Designing a minibinder against a YiiD C-terminal domain-containing protein from a Bdellovibrionales bacterium

Target sequence: MNLRSVNLNEQFAGIKEKVLSSVENYWGFVPPSLKETLRINAYTLWKIPMIAFLSPRVMRISDEVITIRLPLNYRSKNHLGSMYFGAMAVGADLVVGTMAMRFIQKLDQDIQIIFKDFKAEYFKRAEDDVYFTCEMGLEIAELVEKAATGEGRVHLPVEVYATVPSIFGKEHVAKFTLTLSLKSRHSKAVSEAAV

Starting binder: QKKGKYTPEEVEEGKQDIKEFAEFPLKAPEELIKEYNEKKKKKDDDDDDEEDVEDLEEEVMDRMDHFVEQYEDIMEEIKEYEEEEEE

Here is the predicted structure of the unmutated complex.
């Protein structure tokens, strides 16, 4: 008998039981921002572990605006004590992608999300937790509708601003512009129907 | 327990939200463990797949480690949030 293979199955069963037991003992309300934090972390743990590794927290979300915090810690800092610029890019990517998914999940279509380009401007060193804000939710919602009803790929340049409130208040420490590019994978069926 | 702070409906919704958080990412290691067990059964019949089985073991362990760490972080944030509300 291979004790290693039994150990692996036992380890997973133990983790699963611990997790499910903690759910049974939960006694509180989960506010909307924590609920969205749970959803993002669950999704990224499954699909994009690099994002989950940075422990993102949704600070606020509506149809118009989203703010996500990335903590400055061992996982996100560079050797100079600021947030690694790649982690900053993940934060910008995440706020736009989350807003797009918020509107896409309401549809019965498989809509592909790609970023056509990415521009970053860094103004100040991010020496504490960084907050990434996108205020273009309604424009993103409109783009999603165009992708769902259109016959091709649609684009929108989306702006994201980063702040470090503990040090700089509301001043921007960085600005990102990501071109969100959406296409429904059902547009081929429409073309074939026209034949 | 906090009498009167939350309705039974709000508590049940919160339980469901945490359950979804916990169960959804467990699909990845669960699927890999199923594949591992199938390949291990096949390996007992055919010795050519030993390296593939070892690779799956490592990925399953990595996925479980990442899940446990992240789950613990989130549960700690929930506890801190609840403590702040008690002030």

All structures here are computed, and every change in binding reflects how a structure prediction model rates a variant's interface, not a measurement.

1. What does D17->Y do in the binder's first helix? Prediction: The variant is less likely to bind, by the model. D17 lies against target K35 and forms a salt bridge with it. Tyrosine removes the charge and adds a large ring, and the model cannot place this variant reliably. The starting binder remains the best design so far.

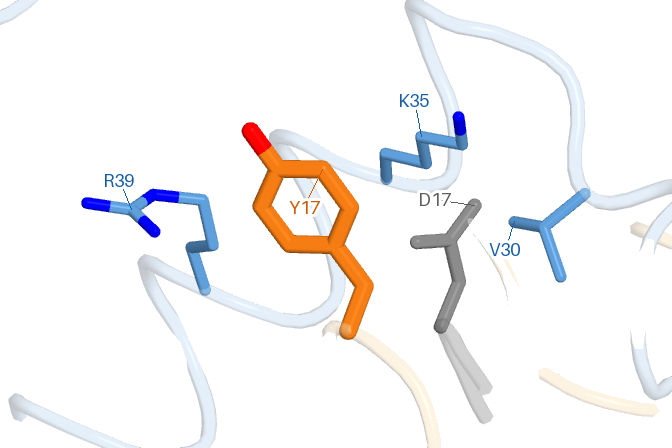
Binder replacement D17->Y near target V30, K35 and R39, with the old side chain gray, the new one orange and target residues blue. Throughout, dashed lines are the polar contacts of just the one model drawn; a bond that most other predictions lack is treated as absent in the text.

2. How does D17->H fare at the same position? Prediction: The effect is positive, and this becomes the best design so far. H17 gives up the salt bridge but still rests on target K35. Binder F21 gains contact with target N41 and L45, and binder H66 with target A52. The negative charge is evidently dispensable, so tyrosine's problem may be its size or shape.

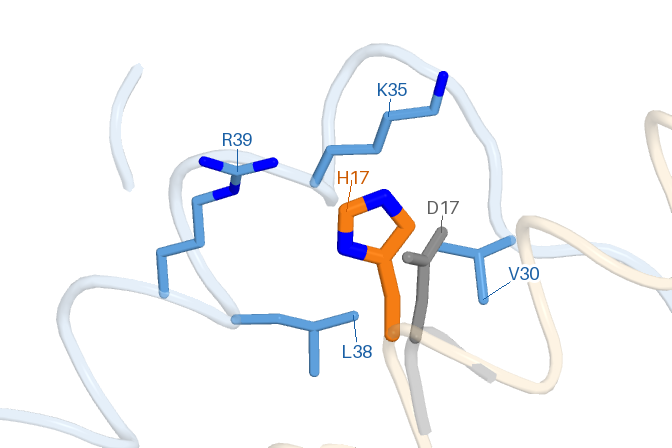
D17->H among target V30, K35, L38 and R39.

3. What follows from making A22->M, E57->Y, H66->M and F67->L together? Prediction: Binding is far less likely, by the model, and the set is dropped. Binder A22 only grazes target V19 and V23. In the second helix, E57 pairs with target R4 and touches L8, H66 sits against target L45, P49, A52 and F53, and F67 meets target V19. Losing a charge pair and these rings could be costly, but with no dependable pose for the variant, no single replacement can be blamed.

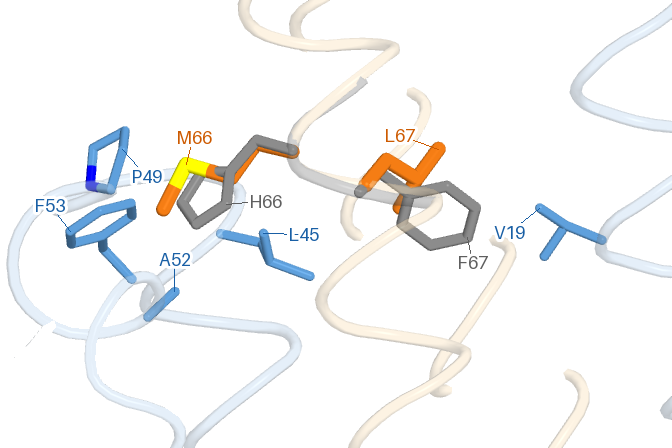
H66->M and F67->L with target V19, L45, P49, A52 and F53.

4. What happens with I74->A, in the second helix? Prediction: The effect is strongly negative, so isoleucine stays. Binder I74 packs against target N41, whereas the alanine variant has no trustworthy pose. Cutting a branched side chain down to a methyl group probably leaves a gap in the interface.

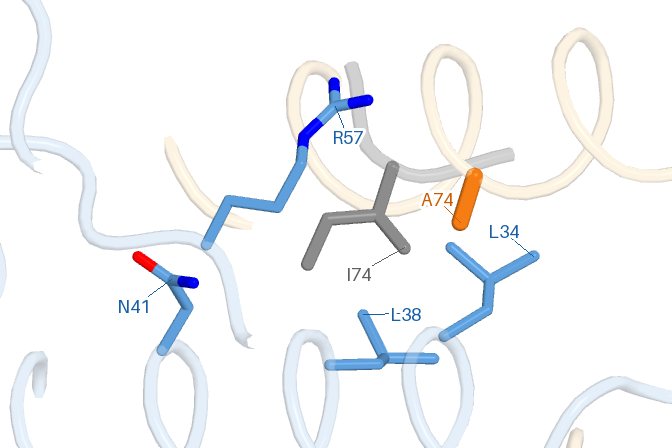
I74->A beside target L34, L38, N41 and R57.

5. How does the first helix respond to I33->F? Prediction: This design is much less likely to bind, by the model, and is set aside. Binder I33 makes a hydrophobic contact with target F12. Phenylalanine is also hydrophobic, yet the model finds no convincing arrangement for it, perhaps because a rigid ring does not fit the space that isoleucine fills.

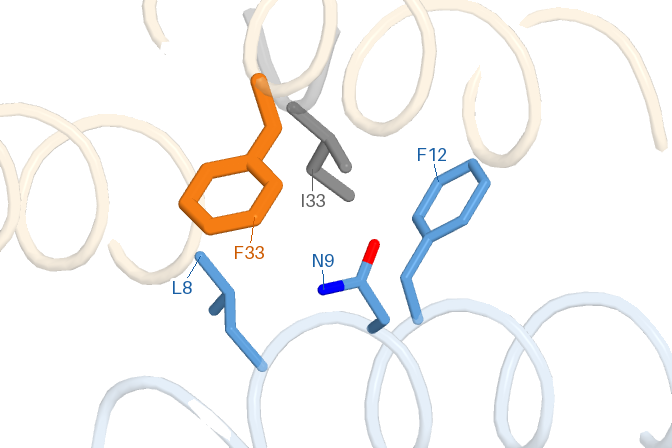
I33->F, overlaid on the earlier design's pose, with target L8, N9 and F12.

6. What is the effect of Y71->F, which removes a hydroxyl group? Prediction: It is strongly negative, and Y71 stays for now. Binder Y71 packs against target V19 and hydrogen-bonds to S22. F71 touches both but cannot make that bond. Elsewhere, binder A28 reaches target W46, while binder M64 loses target Q11 and binder E69 loses its hydrogen bond to target Y74. The missing polar contacts may explain the drop in this particular design.

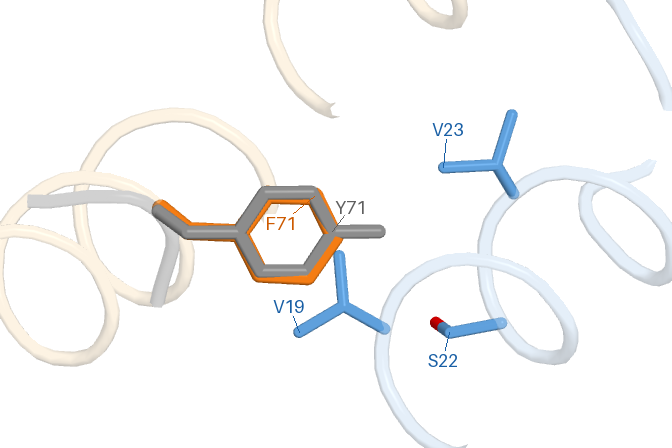
Y71->F facing target V19, S22 and V23.

7. How do K15->R, F21->Y, P25->V and E82->S perform as a group? Prediction: They make binding less likely, by the model, and are not kept. Binder R15, like the lysine, only brushes the target, and V25 keeps proline's contacts with target A42 and L45. Y21 holds target L38, N41 and A42 but loses L45. S82 lacks the hydrogen bonds that E82 makes to target Y26 and the backbone of F29. The shorter reach of serine is a plausible cause, though it is not tested alone.

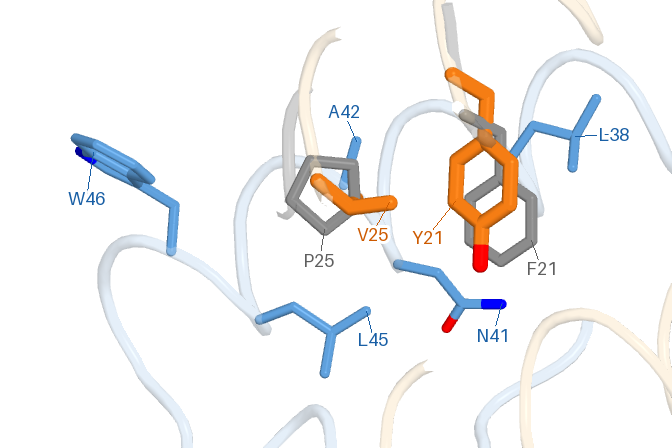
F21->Y and P25->V with target L38, N41, A42, L45 and W46.

8. What does F21->M do by itself? Prediction: The effect is large and negative, so the ring is retained. Binder F21 spreads across target L38, N41, A42 and L45, while the methionine variant cannot be positioned with confidence. This stretch of target helix seems to prefer a broad, flat side chain to a flexible one.

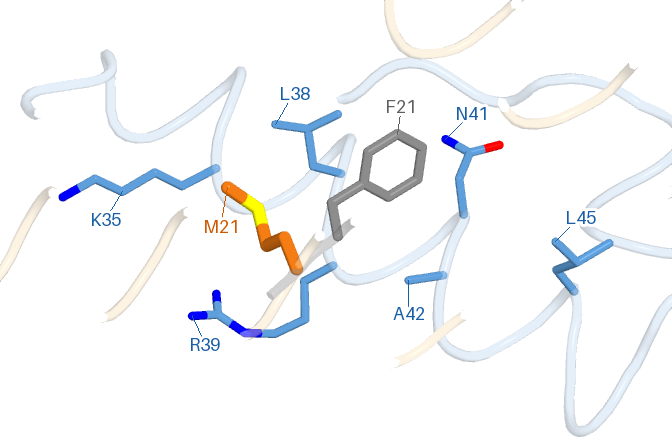
F21->M near target K35, L38, R39, N41, A42 and L45.

9. What comes of E10->W, early in the first helix? Prediction: The model rates binding as far less likely, and E10 stays. Binder E10 lies against F29 in a target loop. Tryptophan could in principle stack on that ring, but no reliable complex emerges, and the contacts do not show why.

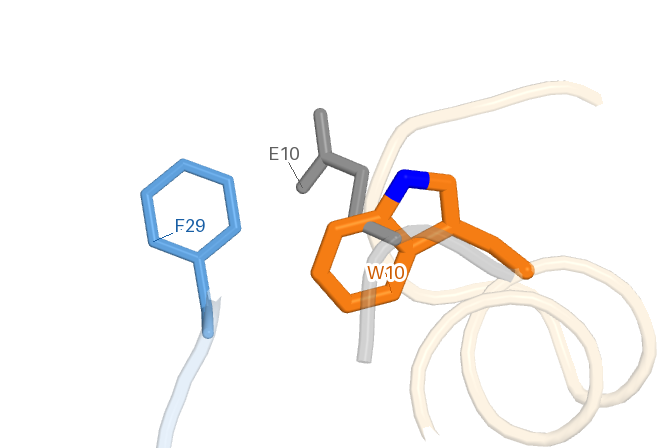
E10->W, overlaid on the earlier design's pose, beside target F29.

10. How does P29->L, within the first helix, turn out? Prediction: The variant is more likely to bind, by the model, and becomes the best design so far. Binder P29 touches target F12, and L29 reaches both F12 and W46. Binder L26 gains target V19 and L20, and binder A28 gains target W46, although some contacts go, including the salt bridge from binder E13 to target K35. Leucine probably fills the space between the aromatic residues better, and it restores a backbone NH that may steady the helix.

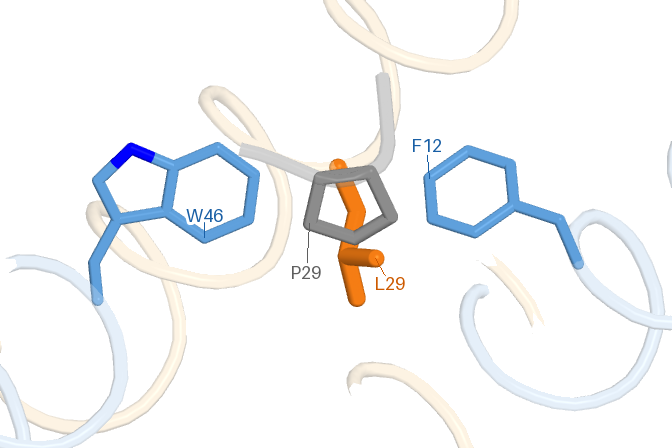
P29->L with target F12 and W46.

11. What does A28->F do next door? Prediction: The effect is about neutral, and the replacement is not adopted. Binder F28 contacts target W46 just as alanine does, but binder L29 and L32 lose their hold on it. Binder R63 shifts its hydrogen bond from the backbone of target W46 to that of L45. The ring appears to trade contacts with its neighbors for little net gain.

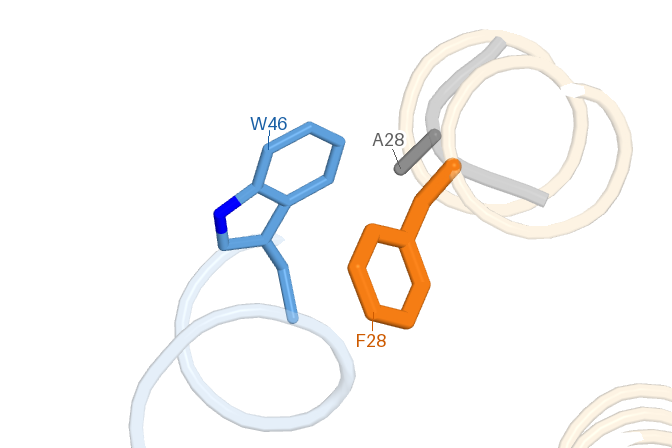
A28->F beside target W46.

12. What is the result of combining L29->P, E58->L, M64->N and Q70->Y? Prediction: The effect is sharply negative, and all are discarded. The set undoes step 10 and puts polar asparagine where binder M64 packs against target Q11, F12 and I15. It also removes binder Q70, which touches target L45 and hydrogen-bonds to the backbone of A52. Binder E58 has no lasting target contact. Lost hydrophobic packing is a reasonable suspect, but the pose is uncertain and the causes cannot be separated.

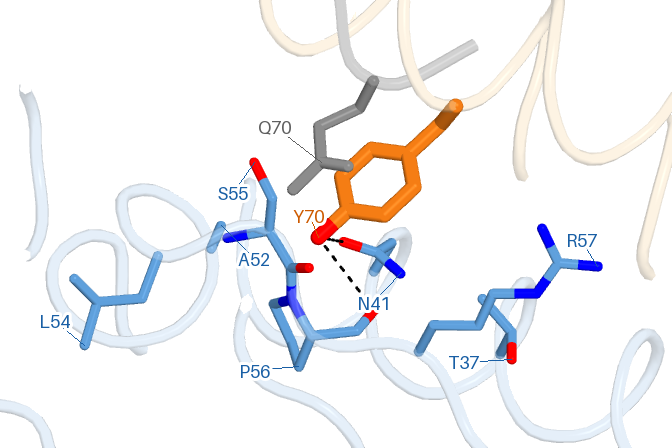
Q70->Y among target T37, N41, A52, L54, S55, P56 and R57.

13. How does K15->Y change matters? Prediction: Binding becomes less likely, by the model, so lysine stays. Binder K15 now donates a hydrogen bond to the backbone of target E24, which Y15 exchanges for packing against target V23. Binder E13 regains its salt bridge with target K35, while binder E77 loses one with target R69. A flexible donor may suit this backbone site better than a ring does.

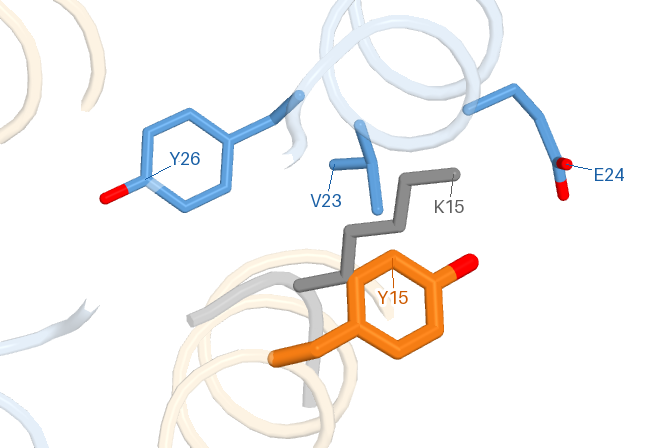
K15->Y near target V23, E24 and Y26.

14. What about Y6->L, in the binder's opening loop? Prediction: The effect is negative, and Y6 is kept. Both side chains pack against target F29, so the contacts alone do not explain the difference. An aromatic partner may simply cover that ring better.

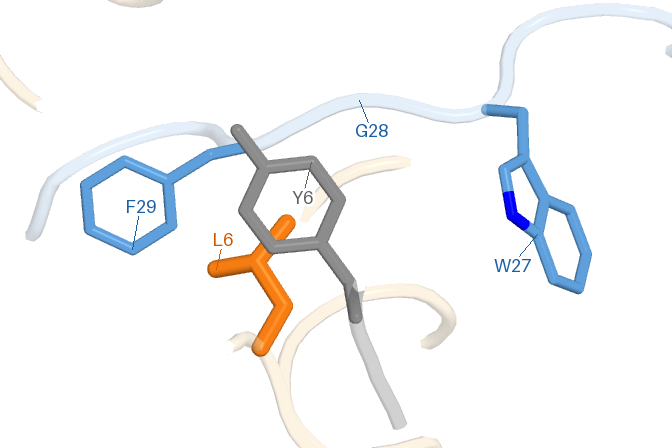
Y6->L with target W27, G28 and F29.

15. What happens when F21->Y, A28->K, E54->Q and Y71->F come together? Prediction: The combination is more likely to bind, by the model, and becomes the best design so far. Binder Y21 keeps target L38 and A42 but releases N41, where binder Q70 gains packing and a hydrogen bond to the backbone. Binder K28 rests on target W46, and Q54 has no persistent target contact. Binder F71 gives up the hydrogen bond to target S22 and packs across V19, S22 and V23. No replacement can take sole credit. Y71->F was strongly unfavorable alone in step 6, so its effect seems to depend on the rest of the binder.

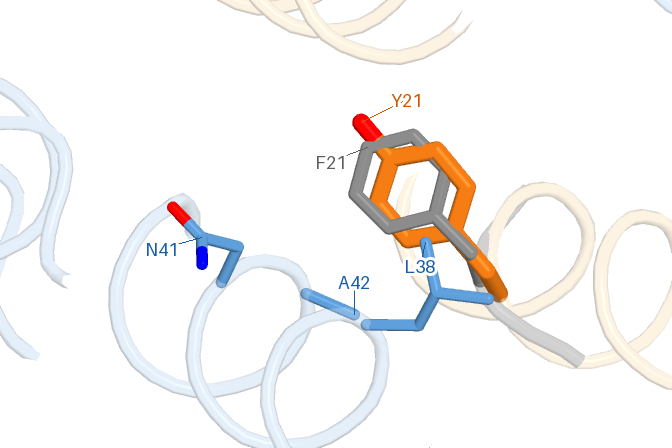
F21->Y facing target L38, N41 and A42.

16. How does the set Y21->L, F24->I, F67->W and D73->E fare? Prediction: Its effect is heavily negative, and it is not carried forward. Binder L21 keeps target L38 but swaps A42 for R39, and I24 loses the contacts F24 makes with target A42 and W46. Binder W67 preserves packing on target I15, V19 and L45. Binder E73 adds a hydrogen bond to target S55 and a salt bridge with R75, while binder Q70 lets go of target N41. The new polar links may not make up for the lost aromatic packing, though no replacement is isolated.

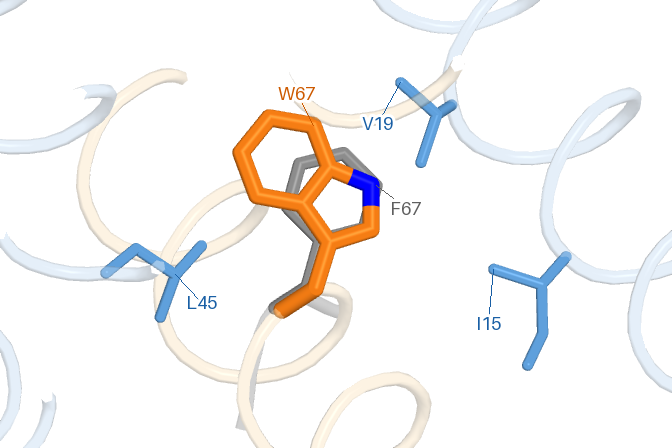
F67->W with target I15, V19 and L45.

17. What does Q70->E do in the second helix? Prediction: Binding is about as likely as before, by the model, and Q70 stays. Binder E70 still packs against target N41 and L45 and hydrogen-bonds to N41. It gains a hydrogen bond to target S55 and a salt bridge with R57, but cannot donate to the N41 backbone as glutamine does. Binder F24, P25 and F67 also lose packing, so gains and losses may cancel.

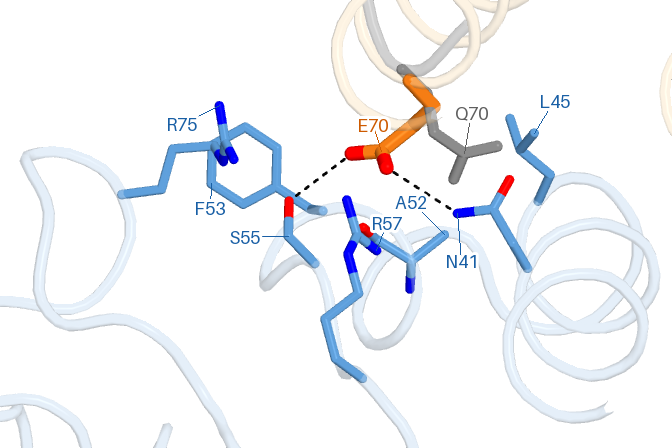
Q70->E among target N41, L45, A52, F53, S55, R57 and R75.

The overall best is the design from step 15, carrying D17->H, F21->Y, A28->K, P29->L, E54->Q and Y71->F. It has a confidently modelled interface and is predicted to be far more likely to bind than the starting binder.

Final binder: QKKGKYTPEEVEEGKQHIKEYAEFPLKKLEELIKEYNEKKKKKDDDDDDEEDVQDLEEEVMDRMDHFVEQFEDIMEEIKEYEEEEEE

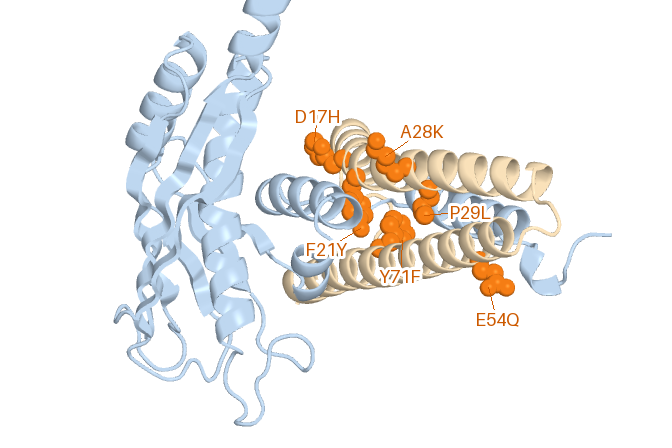
The whole final complex, with the target pale blue, the binder pale orange and side chains that differ from the start as orange spheres.

For this target, the predictions favor broad hydrophobic packing from both binder helices. In the first, they favor an aromatic ring at 21 against target L38 and A42, leucine at 29 against F12 and W46, isoleucine at 33 against F12, and histidine at 17 beside K35. In the second, they favor the bulk of I74 near target L38 and N41. Binder F24, M64, H66 and F67 also carry the modelled interface, though they were only changed in groups. Toward the edge, Y6 against target F29 and K15 at the backbone of target E24 are preferred.

Binder position 28 tolerates varied side chains, 70 accepts glutamine or glutamate, and phenylalanine at 71 depends on its context. The predictions argue against tryptophan at 10, tyrosine at 15 or 17, phenylalanine at 33, loss of the ring at 6 or 21, and alanine at 74. They also suggest that extra salt bridges bring little when packing is lost along the way.